A protein surface crowded with aspartate and glutamate poses an awkward problem for a binder. Carboxylates are comfortable in water, and covering them has a price that must be repaid through salt bridges, hydrogen bonds or the burial of nearby nonpolar surface. The site considered here, on a thioredoxin from Haloprofundus, is of this kind: an acidic helix lying beside a strand and its adjoining loop.

The target sequence is: MTVRLKDFYADWCGPCKTQDPILEELEADYGDVDFEKVNVDEEQDIANQYQVRSLPTLVVENDDGVVDRFVGVTQREDIEAALQEAGA

The starting binder is a nanobody of 116 residues: QVQLVESGGGLVRTGGSLRLSCAASGSSVSRSAKKWYRQAPGLQREWIATIISNGKTIYASSVEGRFTGSRENEETVYLYLNNLEPEDTAVYYCEVFDRESFRNYWGQGTQVTVSS

This is the structural model for those sequences.
């Protein structure tokens, strides 16, 4: 089971800067999870597919689809629970 | 359509216990993970537990050992709050992500008040 976290962000997004260190710590601890940053200004089609309307937005998914979605700065432990639900 | 209803809140003394319930209607979310959050006045909403689809409960460190989650059936999960302290005073919310509508649904919340 492949687990992926998509981090939808933009360079102008202040709260995204608050989210970044939380995700960096998780990436260091979860080597089997694909952490993907998606710049919404560069990847508008992907942002639209995931219905991203505000930033940051995090999406946790696995081979069966999207498992969870978070809007706004999200606690590390909340994200970890979603990674575990997805199979990490 | 997805609806969530929390219940079981109330006024208790320090050291007391409560059982919260969350009833989620909608076949698209009946077996989905359900999450518990709380929000005290003036503070940001805090994640406290996730009851995942395989039946395990994952807890925030702030409540681990005192709170216990369980699944009653496909629609209903419980959160048992034990050894309550005044700092646990908050509105407690249940939340679910529905992959069919691609939306997060929240209940209206249930108030827990812990007096000293």

Residues are numbered sequentially along each chain, not by an antibody scheme. All structures and binding outcomes here are computed, and none has been measured. Each mutant is built from, and compared with, the working design, meaning the best one so far.

At the outset, the binder's CDR2 lies along the target helix near Ala81, Gln84 and Glu85, while CDR3 covers the stretch from Asp64 to Arg69. Between them, Lys35 of CDR1 forms salt bridges with the target's Asp68 and Asp78.

The first mutant changes Arg99 to Lys in CDR3, where the arginine hydrogen-bonds to the backbone of the target's Asp64 and Val66. Predicted binding is about the same, and Arg99 stays. The lysine gives up those bonds and only grazes Val66, which suggests that they contribute little on balance.

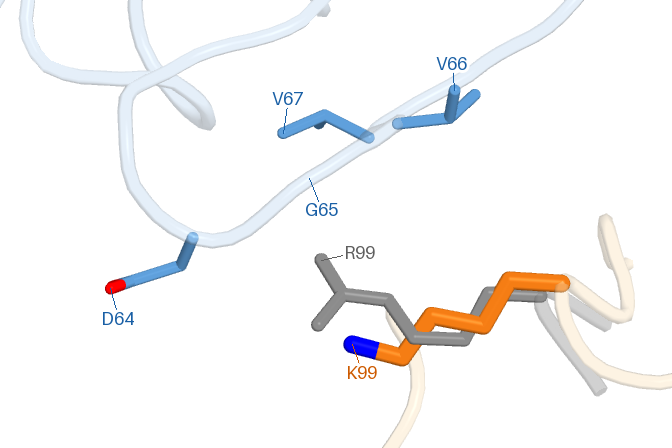
Arg99 to Lys beside target residues Asp64 to Val67, with the old side chain gray, the new one orange and the target blue, as in all the close-ups. In every panel, a dashed line is a polar contact in that particular model; a bond that most other predictions lack is treated as absent in the text.

In CDR2, Ser53 just brushes the target's Glu85. Changing Ser53 to Phe is predicted to strengthen binding, and this becomes the working design. The ring finds no steady partner, although the binder's Ser61 gains a hydrogen bond to the target's Glu77. That bond also appeared with Lys99, to no benefit, so the contacts leave the gain unexplained.

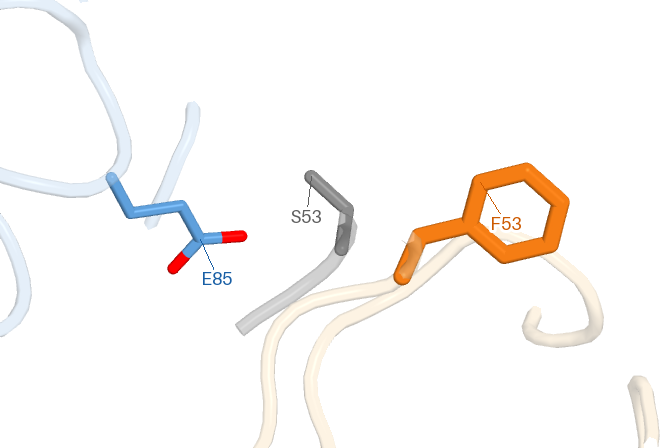
Ser53 to Phe near the target's Glu85.

Next come Ile52 to Ser, Ile58 to Val and Phe97 to Ile together. On the target, Ile52 rests against Glu85, Ile58 against Ala81 and Gln84, and Phe97 along Val66 to Arg69. The mutant underperforms badly in silico and is set aside. It has no reliable binding pose. Every replacement shrinks a nonpolar side chain, so lost packing is a plausible cause, but the blame cannot be divided.

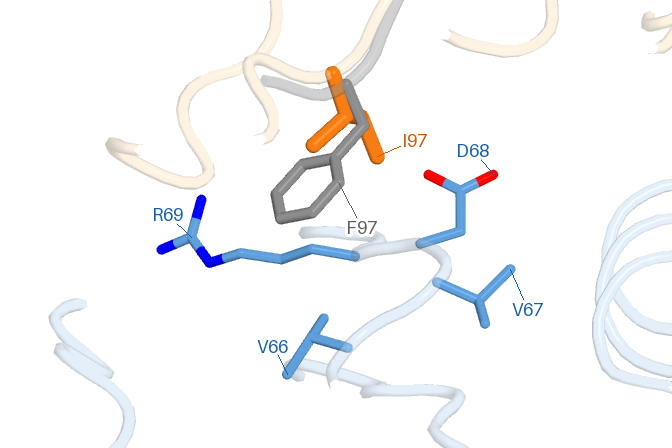
Phe97 to Ile, overlaid on the earlier design's pose, with target residues Val66 to Arg69.

Phe102 of CDR3 nestles among the target's Tyr50, Gln51, Val66 and Arg69. Changing Phe102 to Ala is predicted to weaken binding, so the ring stays. Alanine barely reaches Gln51 and Arg69 and loses Tyr50 and Val66 altogether. A methyl group is probably too small to cover this patch.

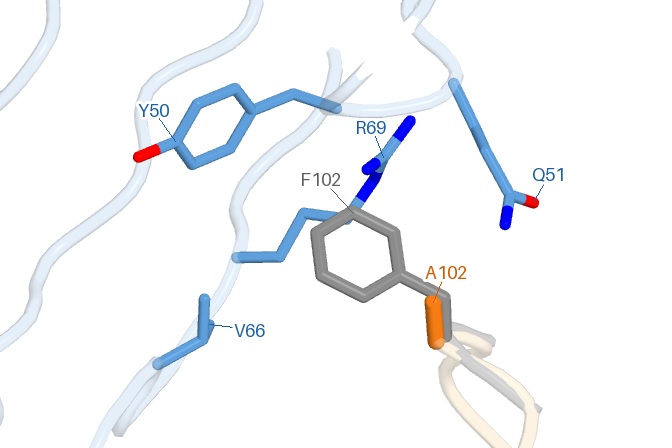
Phe102 to Ala among the target's Tyr50, Gln51, Val66 and Arg69.

The following mutant combines Phe53 to Arg, Ile58 to Phe and Asn104 to Asp. Beforehand, Phe53 has no steady contact, Ile58 lies on the target's Ala81 and Gln84, and Asn104 hydrogen-bonds to the backbone of Arg69. The combination outperforms the working design in silico, and all three replacements are carried forward.

Arg53 now makes a salt bridge and a backbone hydrogen bond with Glu85, and Phe58 extends the helix packing to Glu80. Asp104 pairs with Arg69, though it sits close to the like charge of Asp68. Elsewhere, the binder's Ala33 settles against Glu85, while its Tyr37 lets go of Asp78. Better charge pairing and broader packing could both help, and this mutant cannot separate them.

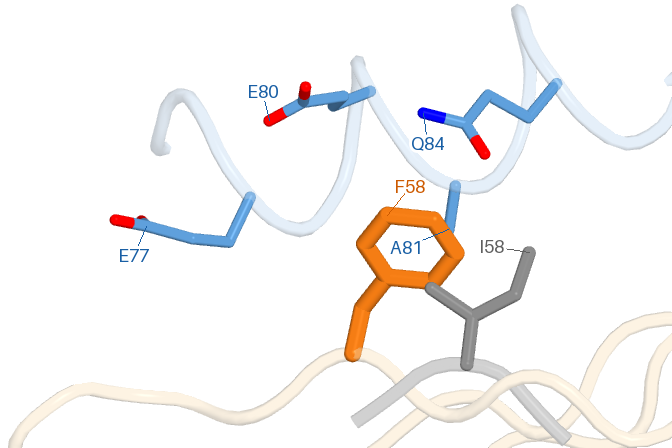
Ile58 to Phe beside the target's Glu77, Glu80, Ala81 and Gln84.

Ala33 to Asn, Ile52 to Thr and Arg99 to Val are then tried together. Ala33 has packing and a backbone hydrogen bond with the target's Glu85, Ile52 spans Ala81, Gln84 and Glu85, and Arg99 engages Asp64 and Val66. Predicted binding is much weaker, and none is kept. Asn33 and Thr52 only skim the target, while Val99 lies on Val66 and Val67 without arginine's hydrogen bonds. Polar groups may be poor substitutes for nonpolar ones against the helix, though no single replacement is isolated.

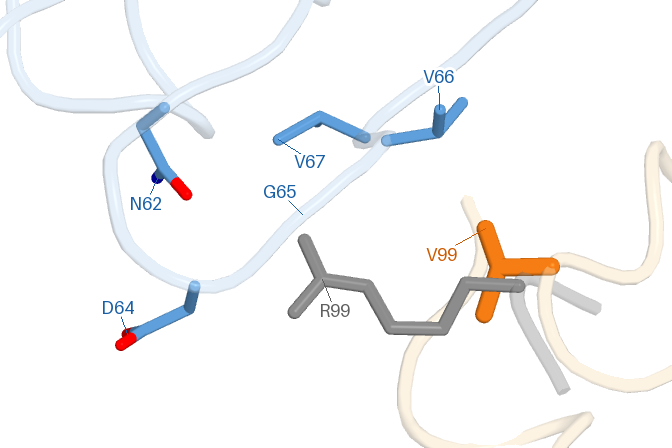
Arg99 to Val with the target's Asn62 and Asp64 to Val67.

Phe97 to Leu is tested alone, replacing the ring that runs along the target's Val66, Val67, Asp68 and Arg69. It underperforms in silico and is dropped. Leucine holds on to Asp68 and Arg69 but loses the valines, suggesting that this stretch needs the reach and flat face of an aromatic side chain.

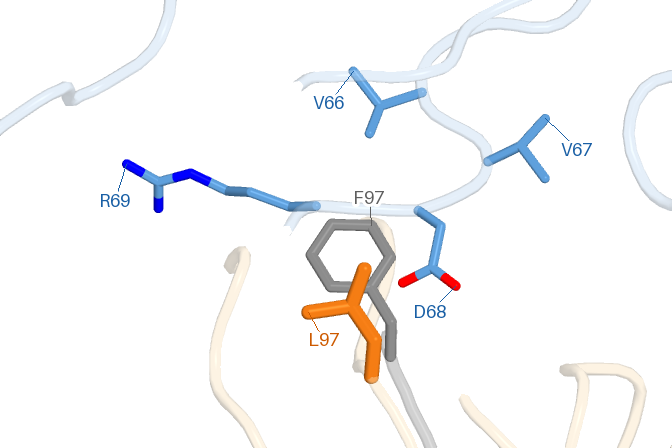
Phe97 to Leu against target residues Val66 to Arg69.

Another mutant joins Lys56 to Asn, Tyr59 to Arg and Phe97 to Ile. Lys56 hydrogen-bonds to the target's Gln84, Tyr59 grazes Glu77, and Phe97 covers the strand. The set is predicted to weaken binding sharply and is discarded. No dependable pose emerges. Ile97 is a reasonable suspect, given the leucine result and its presence in the earlier mutant without a pose, but the CDR2 changes may also matter.

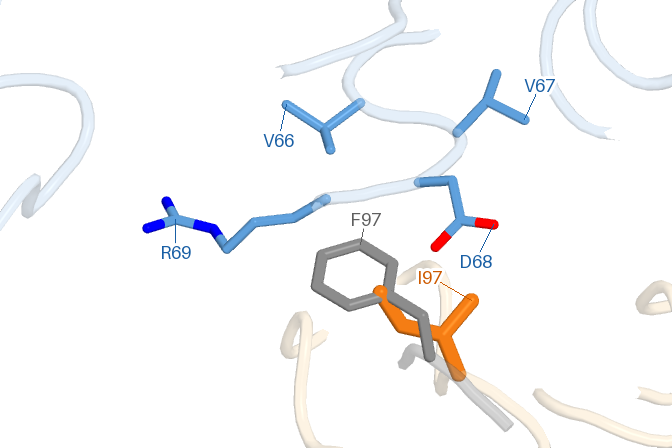
Phe97 to Ile with target residues Val66 to Arg69.

Thr50 in CDR2 sits against the target's Ala81. With Thr50 to Ile, the design underperforms by a wide margin in silico, so threonine remains. Again the complex cannot be placed with confidence. The larger side chain may not fit, or the hydroxyl may be needed near the target's Asp78, but without a pose both are guesses.

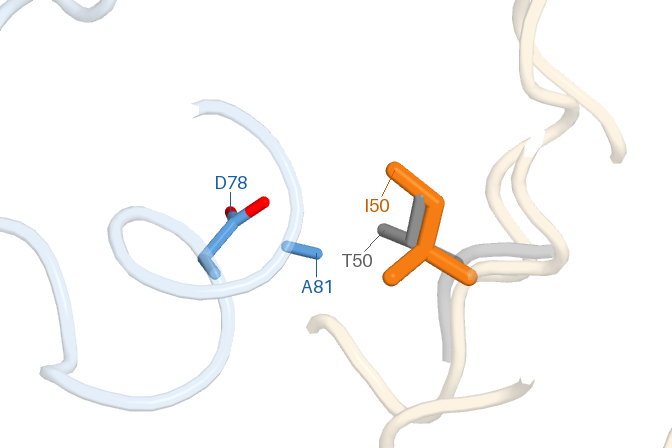
Thr50 to Ile near the target's Asp78 and Ala81.

Phe102 to Leu revisits the ring among the target's Tyr50, Gln51, Val66 and Arg69, a residue that by now also has a backbone hydrogen bond to Arg69. Predicted binding hardly moves, and the working design stands. Leucine packs only against Val66, and the binder's Arg99 picks up a salt bridge to Glu85. Taken with the alanine result, this suggests that nonpolar bulk matters more here than aromaticity.

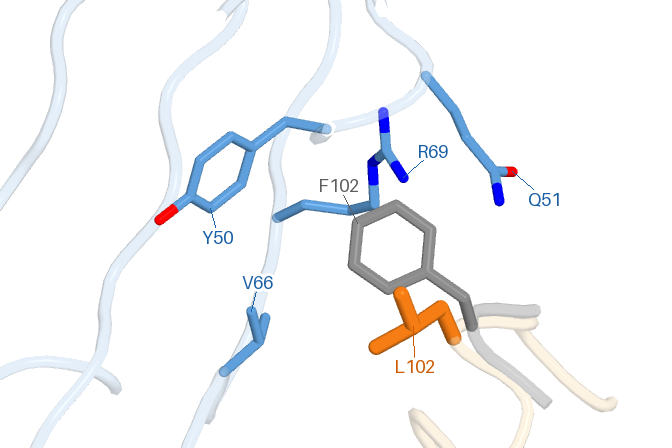
Phe102 to Leu among the target's Tyr50, Gln51, Val66 and Arg69.

Asp104 to Pro removes the binder carboxylate that pairs with the target's Arg69 and lies near Asp68. In silico the result is a tie, and Asp104 is retained. Proline makes no lasting target contact, so the salt bridge appears dispensable, perhaps because the repulsion from Asp68 goes with it.

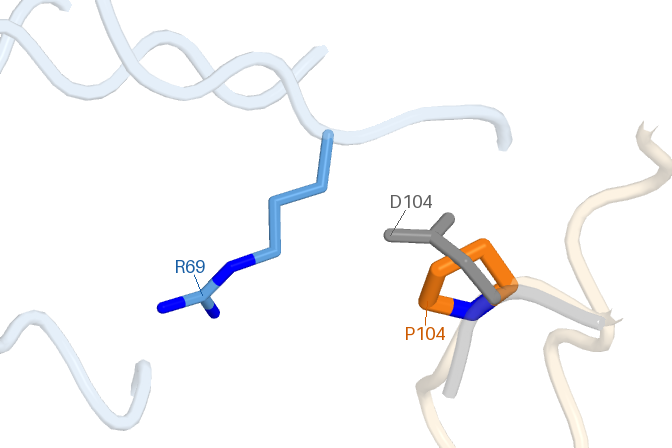
Asp104 to Pro near the target's Arg69.

In CDR1, Ala33 to Leu enlarges a residue that touches the target's Glu85 and bonds to it through the backbone. This replacement is predicted to strengthen binding and joins the working design. Leucine loses the hydrogen bond but packs against both Ala82 and Glu85, probably covering nonpolar helix surface that alanine could not reach. The binder's Asp104 also no longer sits close to Asp68.

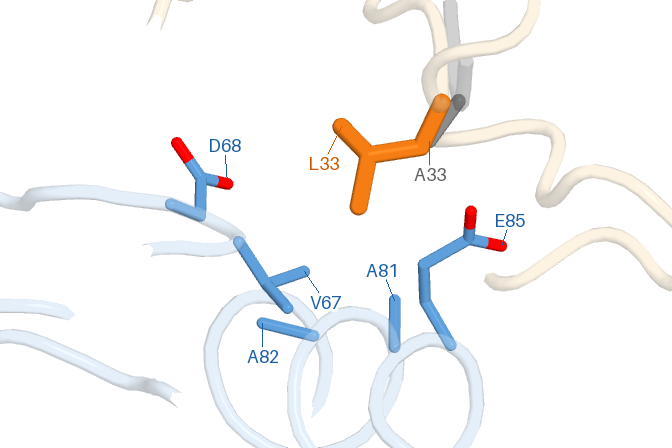
Ala33 to Leu with the target's Val67, Asp68, Ala81, Ala82 and Glu85.

Phe58 to Met swaps the ring lying over the target's Glu80, Ala81 and Gln84 for a flexible chain. The mutant underperforms in silico, and Phe58 stays. Methionine keeps Glu80 and Ala81 but trades Gln84 for Glu77. A broad, rigid ring seems to fit this face of the helix better.

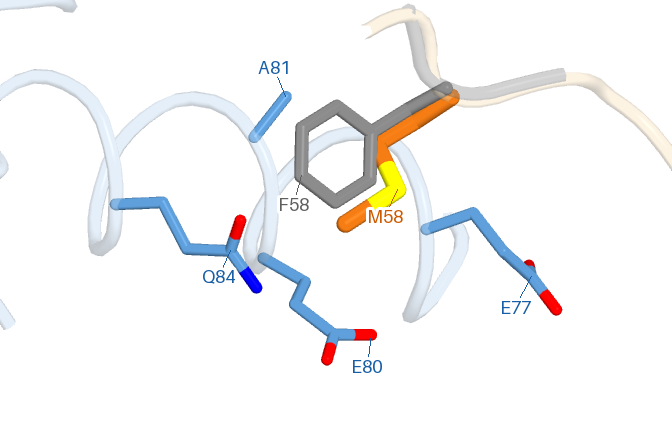
Phe58 to Met beside the target's Glu77, Glu80, Ala81 and Gln84.

Phe97, now touching the target's Val66, Asp68 and Arg69, is enlarged in the mutant Phe97 to Trp. Binding is predicted to hold about level, so phenylalanine is kept. Tryptophan reaches Val67 and hydrogen-bonds to the Val66 backbone, but Asp104 loses its salt bridge and the binder's Glu95 lies close to the target's Asp68. These changes may cancel, and either aromatic ring seems acceptable.

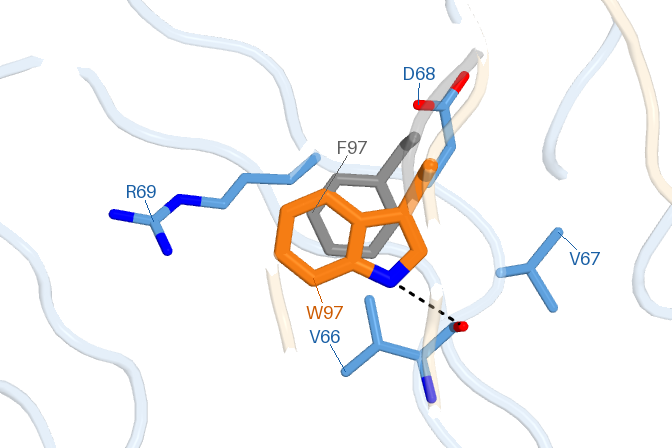
Phe97 to Trp against target residues Val66 to Arg69.

Ser32 to Gly, Ile52 to Thr and Arg99 to Val make up the next mutant. Ser32 grazes the target's Glu85, Ile52 packs on Ala81, Gln84 and Glu85, and Arg99 bonds to the Asp64 backbone while resting on Val66. Together they are predicted to weaken binding and are not adopted. Gly32 still grazes Glu85 and Val99 keeps Val66, but Thr52 again makes only faint contact. Lost packing at position 52 is a likely contributor, though it is never tested alone.

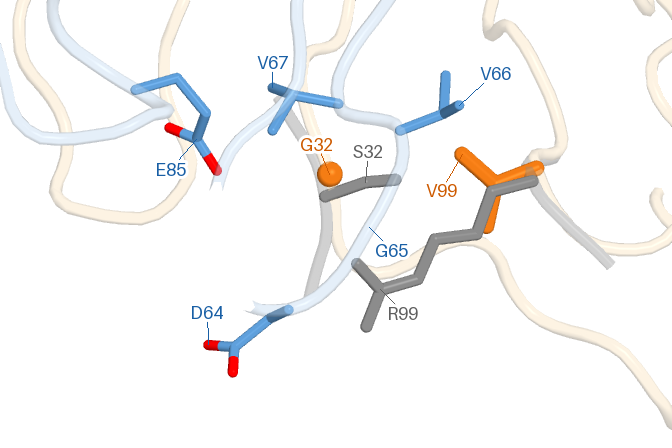
Arg99 to Val and Ser32 to Gly, with the target's Asp64 to Val67 and Glu85.

Asp104 to Asn restores the starting residue in place of the salt bridge partner of the target's Arg69. It underperforms in silico, so aspartate stays. Asparagine barely meets Asp68 and Arg69. The missing charge is a tempting explanation, yet proline lacked it too and cost nothing in an earlier working design, so the contacts do not fully explain the difference.

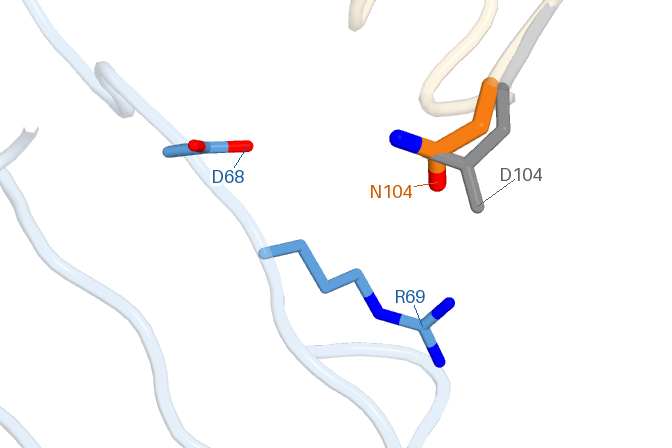
Asp104 to Asn near the target's Asp68 and Arg69.

Arg99 to Ile replaces the side chain that bonds to the target's Asp64 backbone and leans on Val66. The prediction is essentially unchanged, and the working design is left as it is. Isoleucine keeps the Val66 packing without the hydrogen bond. Position 99 thus appears tolerant, which hints that Val99 was not the main trouble in the combined mutants.

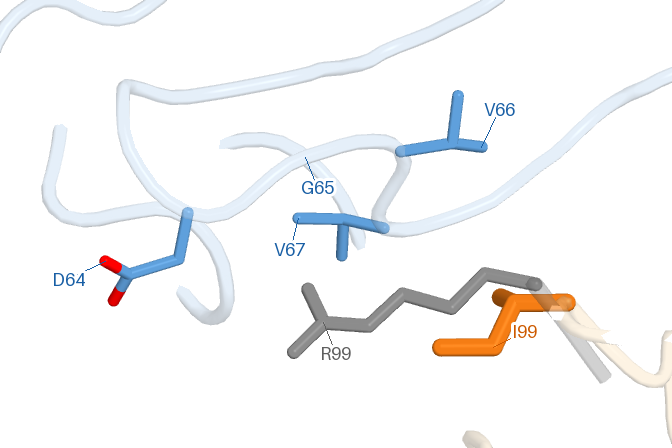
Arg99 to Ile beside target residues Asp64 to Val67.

The best design overall carries Ala33 to Leu, Ser53 to Arg, Ile58 to Phe and Asn104 to Asp. It far outperforms the starting nanobody in silico, and its interface is modelled with confidence.

Its sequence is: QVQLVESGGGLVRTGGSLRLSCAASGSSVSRSLKKWYRQAPGLQREWIATIIRNGKTFYASSVEGRFTGSRENEETVYLYLNNLEPEDTAVYYCEVFDRESFRDYWGQGTQVTVSS

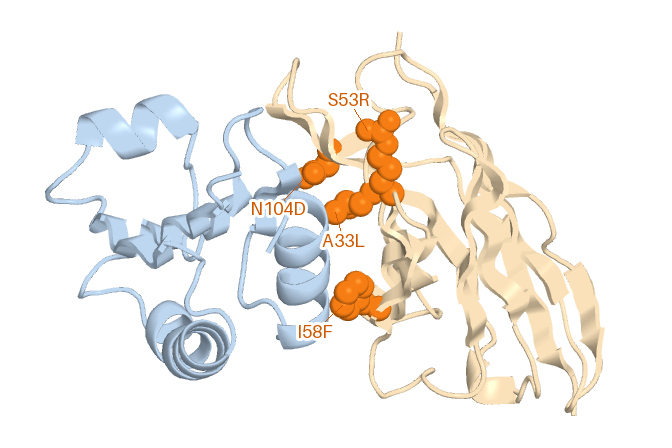
The final complex, with the target pale blue, the binder pale orange and the side chains that differ from the start as orange spheres.

For all the acidity of this site, the predictions mostly favor well-fitted nonpolar packing. Against the target helix, they favor leucine at binder position 33 over Ala82 and Glu85, phenylalanine at 58 over Glu80, Ala81 and Gln84, and threonine at 50, probably with isoleucine at 52. Along the target's Val66 to Arg69, they favor an aromatic ring at binder position 97 and a sizeable hydrophobe, such as phenylalanine or leucine, at 102.

Polar contacts accompany this packing, with less certain individual value. The binder's Lys35 pairs with Asp68 and Asp78 but was never varied, and Arg53 and Lys56 hydrogen-bond to Glu85 and Gln84 but were never changed alone. Aspartate is favored over asparagine at 104, although proline is tolerated, and position 99 accepts arginine, lysine or isoleucine. The predictions argue against isoleucine at 50, methionine at 58, an aliphatic side chain at 97 and alanine at 102, and more tentatively against small polar residues at 33 and 52.